# An antibody Fv against a PriB/PriC domain protein

A tryptophan marked this site, flanked on its helix by a tyrosine and an arginine. The target was a primosomal replication protein PriB/PriC domain protein from Gammaproteobacteria, possibly a single domain of it. All structures were predictions, and effects on binding were computed from them, not measured.

Target sequence: MRLDQIQQMIDKYVEAELAVLEGKSITFNGRNVTRENLAEIRKGREYWEERLSKVQRQQAHQNASGRFKLVRF

Starting Fv: VH: EVQLQQSGTVLARPGTSVKMSCKASGYTSTNEEIHWVKQRPGQGLEWIGSILPVLGEINYKQKFKGKAKLTAVTSASTAYMEVNSLTNEDSAVYYCTREDSDTYTLYWGQGTLVTVSA VL: DIQMTQTTSSLSASLGDRVTIGCRASQDISNYLNWYQQKPDGAVRLLIYYASNLASGVPSRFSGSGSGTHFSLTISNLEQEDIGTYFCHQDYEIPLTFGSGTKLEIK

Co-folded model of the target and the binder:
Amino acid sequence: MRLDQIQQMIDKYVEAELAVLEGKSITFNGRNVTRENLAEIRKGREYWEERLSKVQRQQAHQNASGRFKLVRF
Amino acid sequence: EVQLQQSGTVLARPGTSVKMSCKASGYTSTNEEIHWVKQRPGQGLEWIGSILPVLGEINYKQKFKGKAKLTAVTSASTAYMEVNSLTNEDSAVYYCTREDSDTYTLYWGQGTLVTVSA
Amino acid sequence: DIQMTQTTSSLSASLGDRVTIGCRASQDISNYLNWYQQKPDGAVRLLIYYASNLASGVPSRFSGSGSGTHFSLTISNLEQEDIGTYFCHQDYEIPLTFGSGTKLEIK
Repeated sequence: MRLDQIQQMIDKYVEAELAVLEGKSITFNGRNVTRENLAEIRKGREYWEERLSKVQRQQAHQNASGRFKLVRF
Repeated sequence: EVQLQQSGTVLARPGTSVKMSCKASGYTSTNEEIHWVKQRPGQGLEWIGSILPVLGEINYKQKFKGKAKLTAVTSASTAYMEVNSLTNEDSAVYYCTREDSDTYTLYWGQGTLVTVSA
Repeated sequence: DIQMTQTTSSLSASLGDRVTIGCRASQDISNYLNWYQQKPDGAVRLLIYYASNLASGVPSRFSGSGSGTHFSLTISNLEQEDIGTYFCHQDYEIPLTFGSGTKLEIK
């Protein structure tokens, strides 16, 4: 999954979180969600935020691995 | 160290349904996607779809929408796939896979052989 | 859908040989390309991820290269245990797609 796709998922969950905190009822992932679903929505946002961090770290690791390979004895 | 144990071989009649299981063992998290892959004899690998149990997110390849149904029971670390209206085209080995929590590449189960015959 | 093409369906080589398996994507997939090995008994394992990263526990005689649309898997110093079918796989976007596979046999 590309970094831009992960960011789109984060934004989707942020928008849902803000909407239910304002007291709205919205359609989300084919379901009706409200403030009672706040914990579930936050869990989704945290999931995608963690995925972004891991993918960014993985891409940085590939660059670092190349440099380590060039320096290894 | 993550192991995926898939349910046993199924012999089925045309027009019936089969529900197969995929249980994770060892150190596992229910936060990773489970993917299902079909392999017919002498053919390549075909992605069926995925389920992210923690968020209830499900994706299907278009040809499998309405044909396959993905579910999961997170407390049991088990994912399920049901294939309905079986025909000879559904005879295959079905793999479940789990995304690695760090690389998001796939760990594979041993496969479930489904044979559909009259 | 992104088509993954492995034009070589089977390959026969001797122990100790260097073999290279190609894979092409129908569009630019950056480095979102993985290599899997399927053993004759059906067991599948990851070899290479993100085009060139060696997976944990995989021998260093396996290496991956390429980016964009052209990718290669190289096996140096071929061993008997390397018998199997090798698949490229793109995780750039859904539906996820695989190459048709390259079956490797040892003479």

Numbering ran sequentially along each chain. Binder residues are marked VH or VL; unmarked residues belong to the target. Each mutant was built on, and compared with, the best design so far, called the working design.

## CDR-H3 and the Arg51 helix

Arginine in place of VH Glu99, proline in place of VH Asp102 and phenylalanine in place of VH Tyr104 were together predicted to be strongly deleterious. The two acids had formed salt bridges with Arg51 and Lys54, respectively. No reliable pose emerged, plausibly because both bridges were removed and a positive charge faced a basic helix.

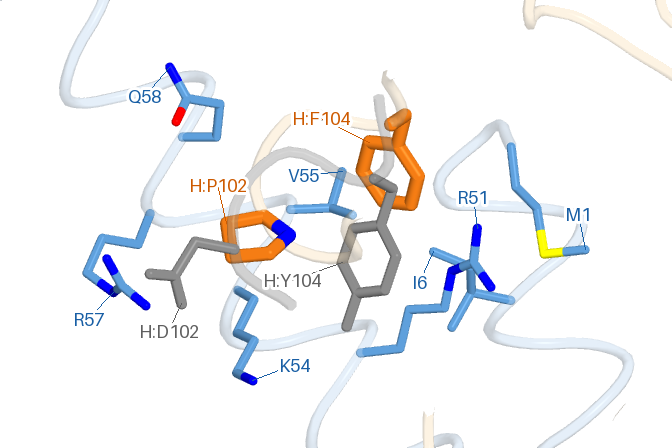
Phenylalanine at VH 104 and proline at VH 102, laid onto the earlier pose near Arg51, Lys54 and Val55, with old side chains gray, new ones orange and target residues blue. The close-ups each come from a single predicted structure, whose polar contacts are dashed; the text counts only contacts that most of the models share.

A mutant with tryptophan in place of both VH Glu99 and VH Tyr104, serine in place of VL Asn53 and aspartate in place of VL Tyr92 came out far behind in the prediction. It could not be placed with confidence. The Arg51 salt bridge was again removed, and two indoles may have crowded the surface where VH Tyr104 had lain against Arg51, Lys54 and Val55.

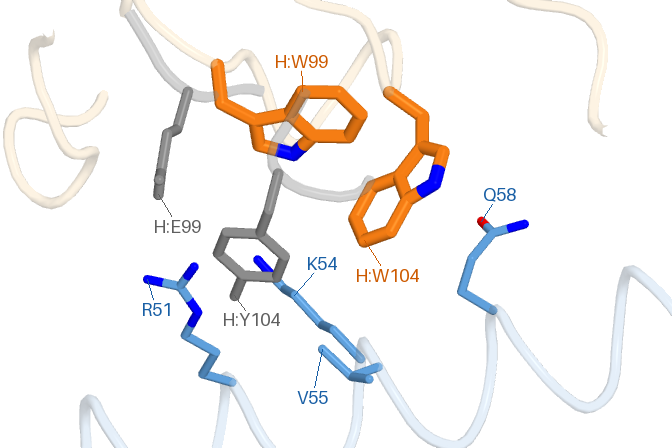
Tryptophans at VH 99 and 104, laid onto the earlier pose beside Arg51, Lys54 and Val55.

## Around Tyr47 and the VL contacts

Tryptophan in place of VH Glu33, valine in place of VL Asp91 and glutamine in place of VL Tyr92 made the Fv much less likely to bind, by the model. VH Glu33 had only grazed Tyr47 and Arg51, while the VL residues had held Met1 and Arg2. Without a dependable pose, the cause remained unclear.

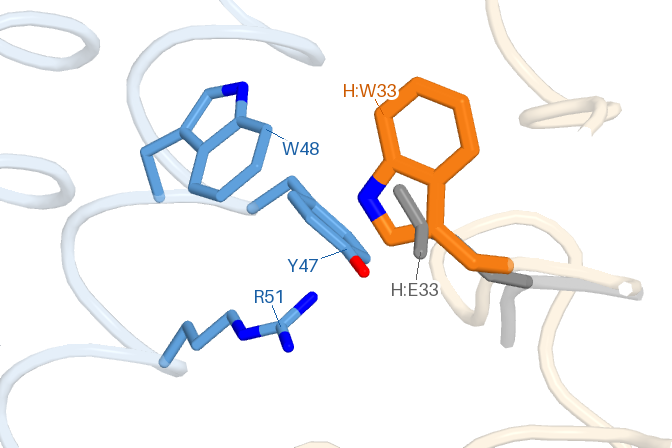
Tryptophan at VH 33, laid onto the earlier pose near Tyr47, Trp48 and Arg51.

With glycine in place of VH Asn31, valine in place of VH Leu52 and phenylalanine in place of VL Tyr32, the modelled interaction got weaker. Both smaller VH residues gave up their packing on Tyr47. The phenylalanine rested on Met1 and Val55 but lacked the hydroxyl for the tyrosine's hydrogen bond to Gln59. A new backbone bond to Arg2 apparently did not compensate.

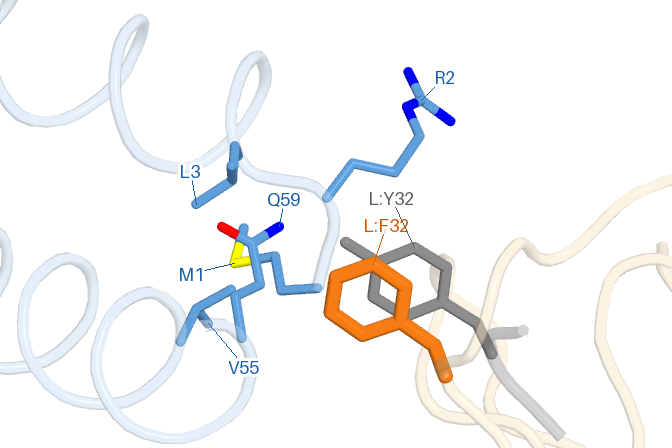
Phenylalanine at VL 32 with Met1, Arg2, Val55 and Gln59.

Arginine in place of VL Tyr49 and lysine in place of VL Tyr50 were predicted to weaken binding greatly. The tyrosines had covered Gln58, Gln59 and Gln62 with packing and hydrogen bonds. The mutant's position was uncertain, but flexible cations were probably poor replacements for flat rings near an already basic helix.

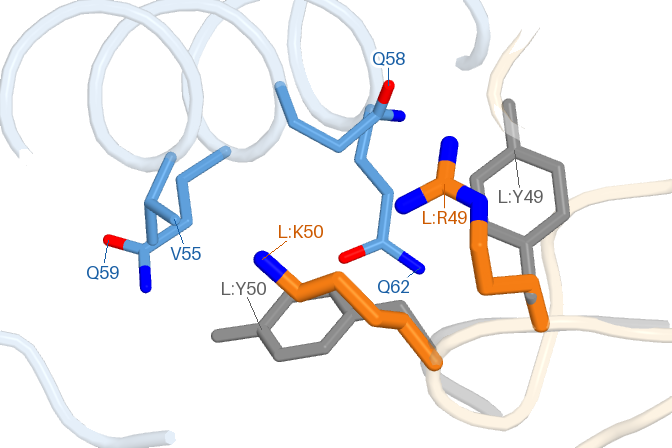
Arginine at VL 49 and lysine at VL 50, laid onto the earlier pose beside Gln58, Gln59 and Gln62.

## Trp48 and the Met9–Tyr13 face

Leucine in place of VH Glu33, phenylalanine in place of VH Tyr104 and threonine in place of VL Ile94 were predicted to be beneficial, and this mutant became the working design. The leucine packed on Trp48, a nonpolar contact the glutamate had not made. The phenylalanine kept the tyrosine's partners, and neither residue at VL 94 made steady contact. The pose also shifted, taking VH Leu52 from Tyr47 to Tyr13, so no single substitution could be credited.

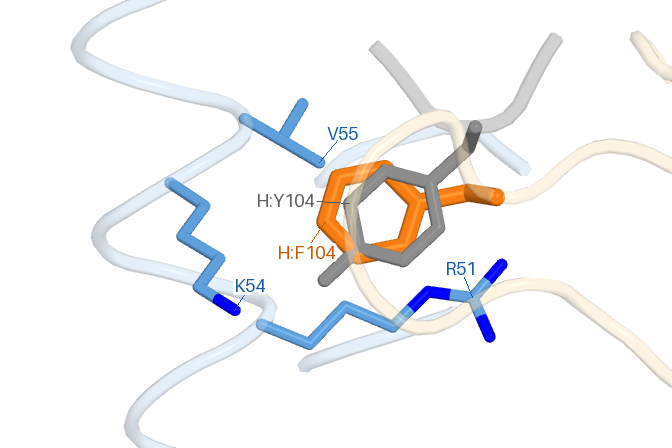
Phenylalanine at VH 104 with Arg51, Lys54 and Val55.

Glutamine in place of VH Glu32 and leucine in place of VH Glu57 came out ahead in the prediction, and both were kept. The glutamine stayed against Tyr47 and added a hydrogen bond to it. The leucine surrendered a salt bridge with Lys12 but still packed on that residue and reached Phe28, suggesting that this patch suited a nonpolar side chain.

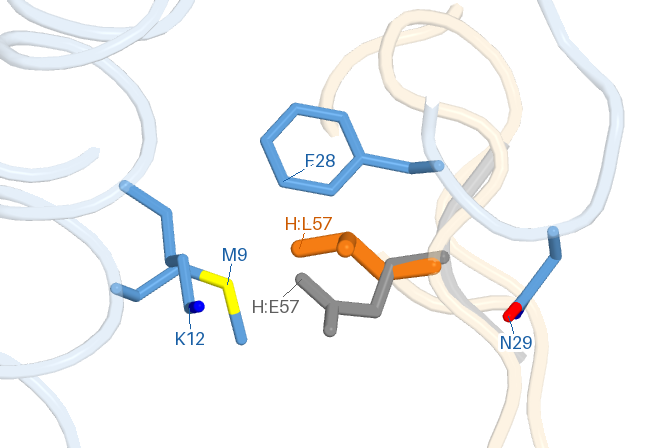
Leucine at VH 57 among Met9, Lys12 and Phe28.

Tryptophan in place of VH Leu33, phenylalanine in place of VH Leu52, tyrosine in place of VL Asn31 and phenylalanine in place of VL Tyr49 were predicted to be highly deleterious. The VL positions hardly engaged the target before or after. Both new VH rings packed on Met9 and Trp48, but VH Asn31 lost contacts with Tyr13, Glu40 and Gly44. The added bulk may have pushed CDR-H1 out of place.

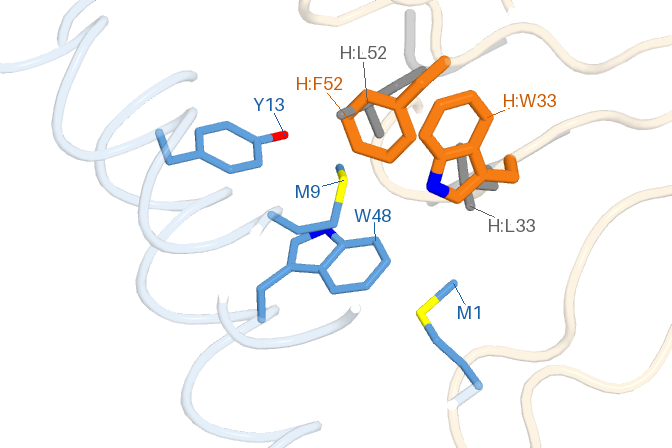
Tryptophan at VH 33 and phenylalanine at VH 52 near Met9, Tyr13 and Trp48.

## CDR-H2, the target's strands and the Gln58 side

Tyrosine in place of VH Ser50, leucine in place of VH Val54, valine in place of VL Ile29 and tryptophan in place of VL Tyr92 were predicted to strengthen binding, and all were carried forward. The tyrosine reached Met9, where serine had made no steady contact. The longer leucine kept a backbone bond to Arg31 and packed on Glu40 and Ile41 instead of Tyr13 and Glu40. The tryptophan lay on Arg2, as indoles often do, while VL 29 stayed out of contact. Nearby, VL Tyr32 switched its hydrogen bond from Gln59 to Gln58.

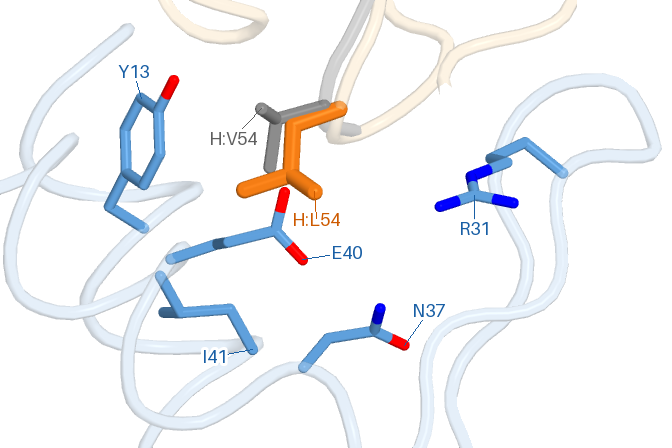
Leucine at VH 54 with Tyr13, Arg31, Glu40 and Ile41.

A mutant carrying valine in place of VH Phe104, isoleucine in place of VL Tyr32 and leucine in place of VL Tyr50 was less likely to bind, by the model. Valine hardly reached Arg51, whereas the ring had packed on both it and Tyr47. Isoleucine lost the packing and hydrogen bond at Gln58, although the leucine still touched that residue. Reduced reach at the first two positions was a likely cost.

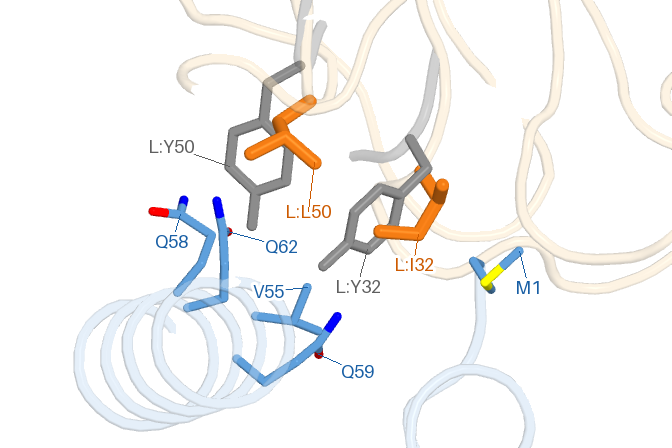
Isoleucine at VL 32 and leucine at VL 50 near Met1, Gln58 and Gln59.

Aspartate in place of VH Thr30, arginine in place of VH Leu54 and glycine in place of VH Leu57 came out behind in the prediction. The aspartate lost a marginal contact with Glu40, and the arginine sat near Lys43, a probable repulsion. Glycine made a backbone bond to Tyr13 but left Lys12 and Phe28. The pose shifted, separating VH Asn31 from Tyr13 and Glu40.

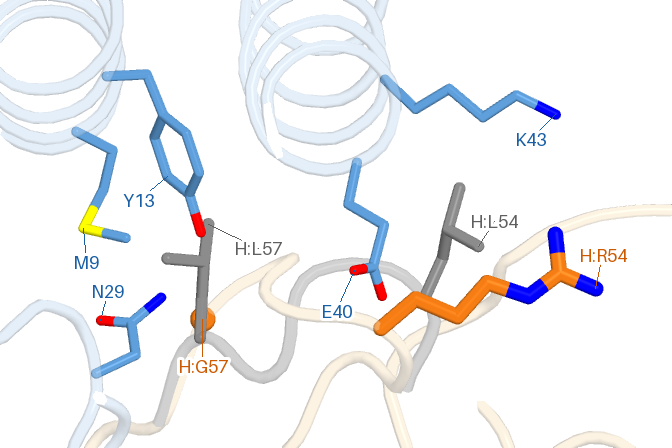
Arginine at VH 54 and glycine at VH 57 near Tyr13, Glu40 and Lys43, with the old binder laid onto the new pose.

Given serine in place of VH Tyr50, glutamate in place of VH Leu55 and methionine in place of VH Ile58, the modelled interaction got much weaker. Serine gave up Met9, and methionine traded packing on Asn29 for a backbone bond. The leucine had nestled among Lys12, Tyr13 and Val33; the glutamate, presumably ill suited to that partly nonpolar setting, lay by Glu40, Lys43 and Gly44. In the shifted pose, VH Asn31 again lost Tyr13 and Glu40.

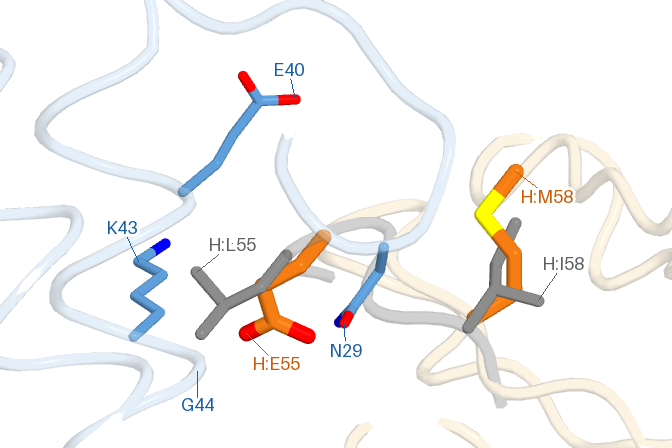
Glutamate at VH 55 and methionine at VH 58 near Asn29, Glu40 and Lys43, with the old binder laid onto the new pose.

Serine in place of VH Gly56, tryptophan in place of VH Leu57 and threonine in place of VH Phe104 were predicted to weaken binding sharply. Serine preserved the backbone bond to Asn29, and tryptophan exchanged Phe28 for Met9. Like valine, threonine left Tyr47 and scarcely met Arg51, again suggesting a need for a ring. Hydrogen bonds to Lys54, Gln58 and Gln62 also disappeared.

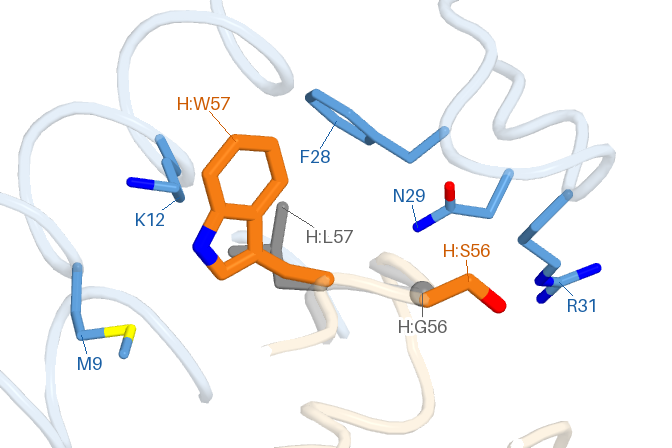
Serine at VH 56 and tryptophan at VH 57 with Met9, Lys12, Phe28 and Asn29.

## The helix end, the N-terminus and Tyr13

Glutamine in place of VH Asp102, tyrosine in place of VL Ser30 and valine in place of VL Thr94 made the Fv more likely to bind, by the model, and this became the working design. Glutamine lost the Lys54 salt bridge but kept the backbone bond, so that charge appeared dispensable. The tyrosine replaced a hydrogen bond to Gln62 with packing. Valine packed on Met1 and made a backbone bond to Gln5, which threonine had only brushed. The added packing plausibly outweighed the losses, including VH Tyr50's contact with Met9.

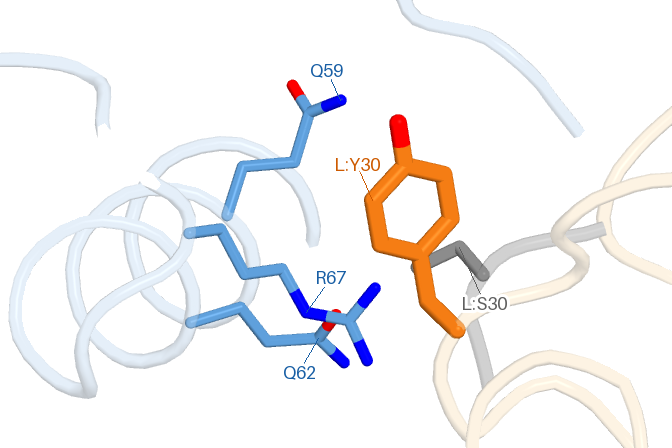
Tyrosine at VL 30 beside Gln59 and Gln62.

Tyrosine in place of VH Leu52, isoleucine in place of VH Gly56 and asparagine in place of VL Asp91 were predicted to be deleterious. Asparagine retained the backbone bond to Met1, but isoleucine lost the one to Asn29. The tyrosine left Met9 and spread across Tyr13, Gly44, Tyr47 and Trp48. As with phenylalanine there, VH Asn31 lost Tyr13 and Glu40, suggesting that a ring crowded it out.

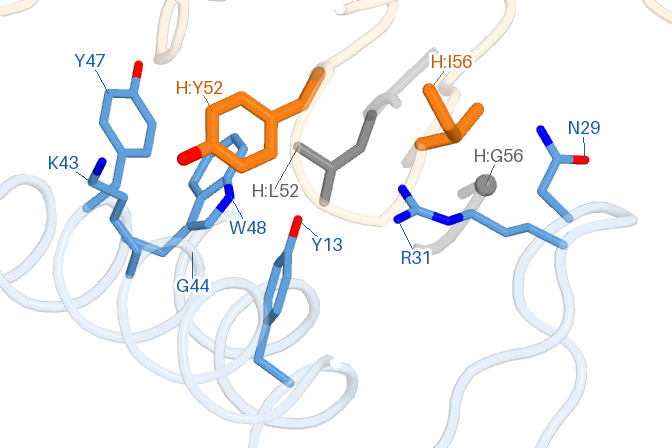
Tyrosine at VH 52 and isoleucine at VH 56 near Tyr13, Asn29, Tyr47 and Trp48.

## The interface as a whole

The best design was the mutant that introduced VH Gln102, VL Tyr30 and VL Val94. It came out far ahead of the starting Fv in the prediction, with a confidently modelled interface.

Final Fv: VH: EVQLQQSGTVLARPGTSVKMSCKASGYTSTNQLIHWVKQRPGQGLEWIGYILPLLGLINYKQKFKGKAKLTAVTSASTAYMEVNSLTNEDSAVYYCTREDSQTFTLYWGQGTLVTVSA VL: DIQMTQTTSSLSASLGDRVTIGCRASQDVYNYLNWYQQKPDGAVRLLIYYASNLASGVPSRFSGSGSGTHFSLTISNLEQEDIGTYFCHQDWEVPLTFGSGTKLEIK

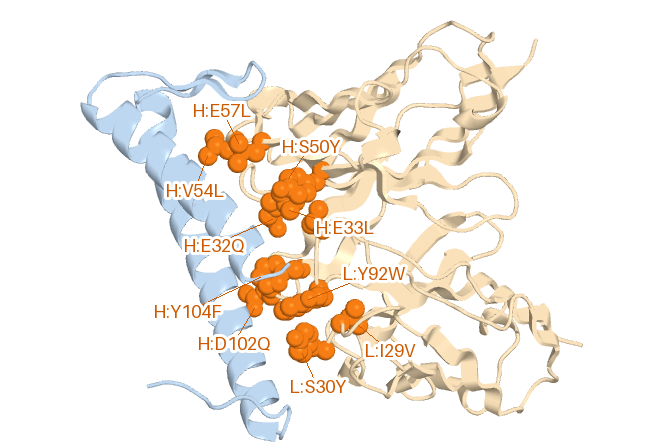
The final complex, with the target pale blue, the binder pale orange and side chains that differ from the start as orange spheres.

Although substitutions were only tested in groups, the predictions favored leucines at VH 33, 52, 54, 55 and 57, covering Trp48, Met9, Tyr13, Ile41, Val33 and Phe28. They favored a small polar residue, VH Asn31, bonding to Tyr13 and the Glu40 backbone, and glycine at VH 56 beside Asn29. Arg51 was best met by an acid at VH 99 and a phenyl ring at VH 104. In VL, the preferred arrangement put tyrosines at 30, 32 and 50 against Gln58 and Gln62, with Trp92, Glu93 and Val94 holding Met1 and Arg2.

The predictions argued against rings at VH 33 or 52, charges at VH 54 or 55, short side chains at VH 104, and new positive charges facing the Arg51 helix.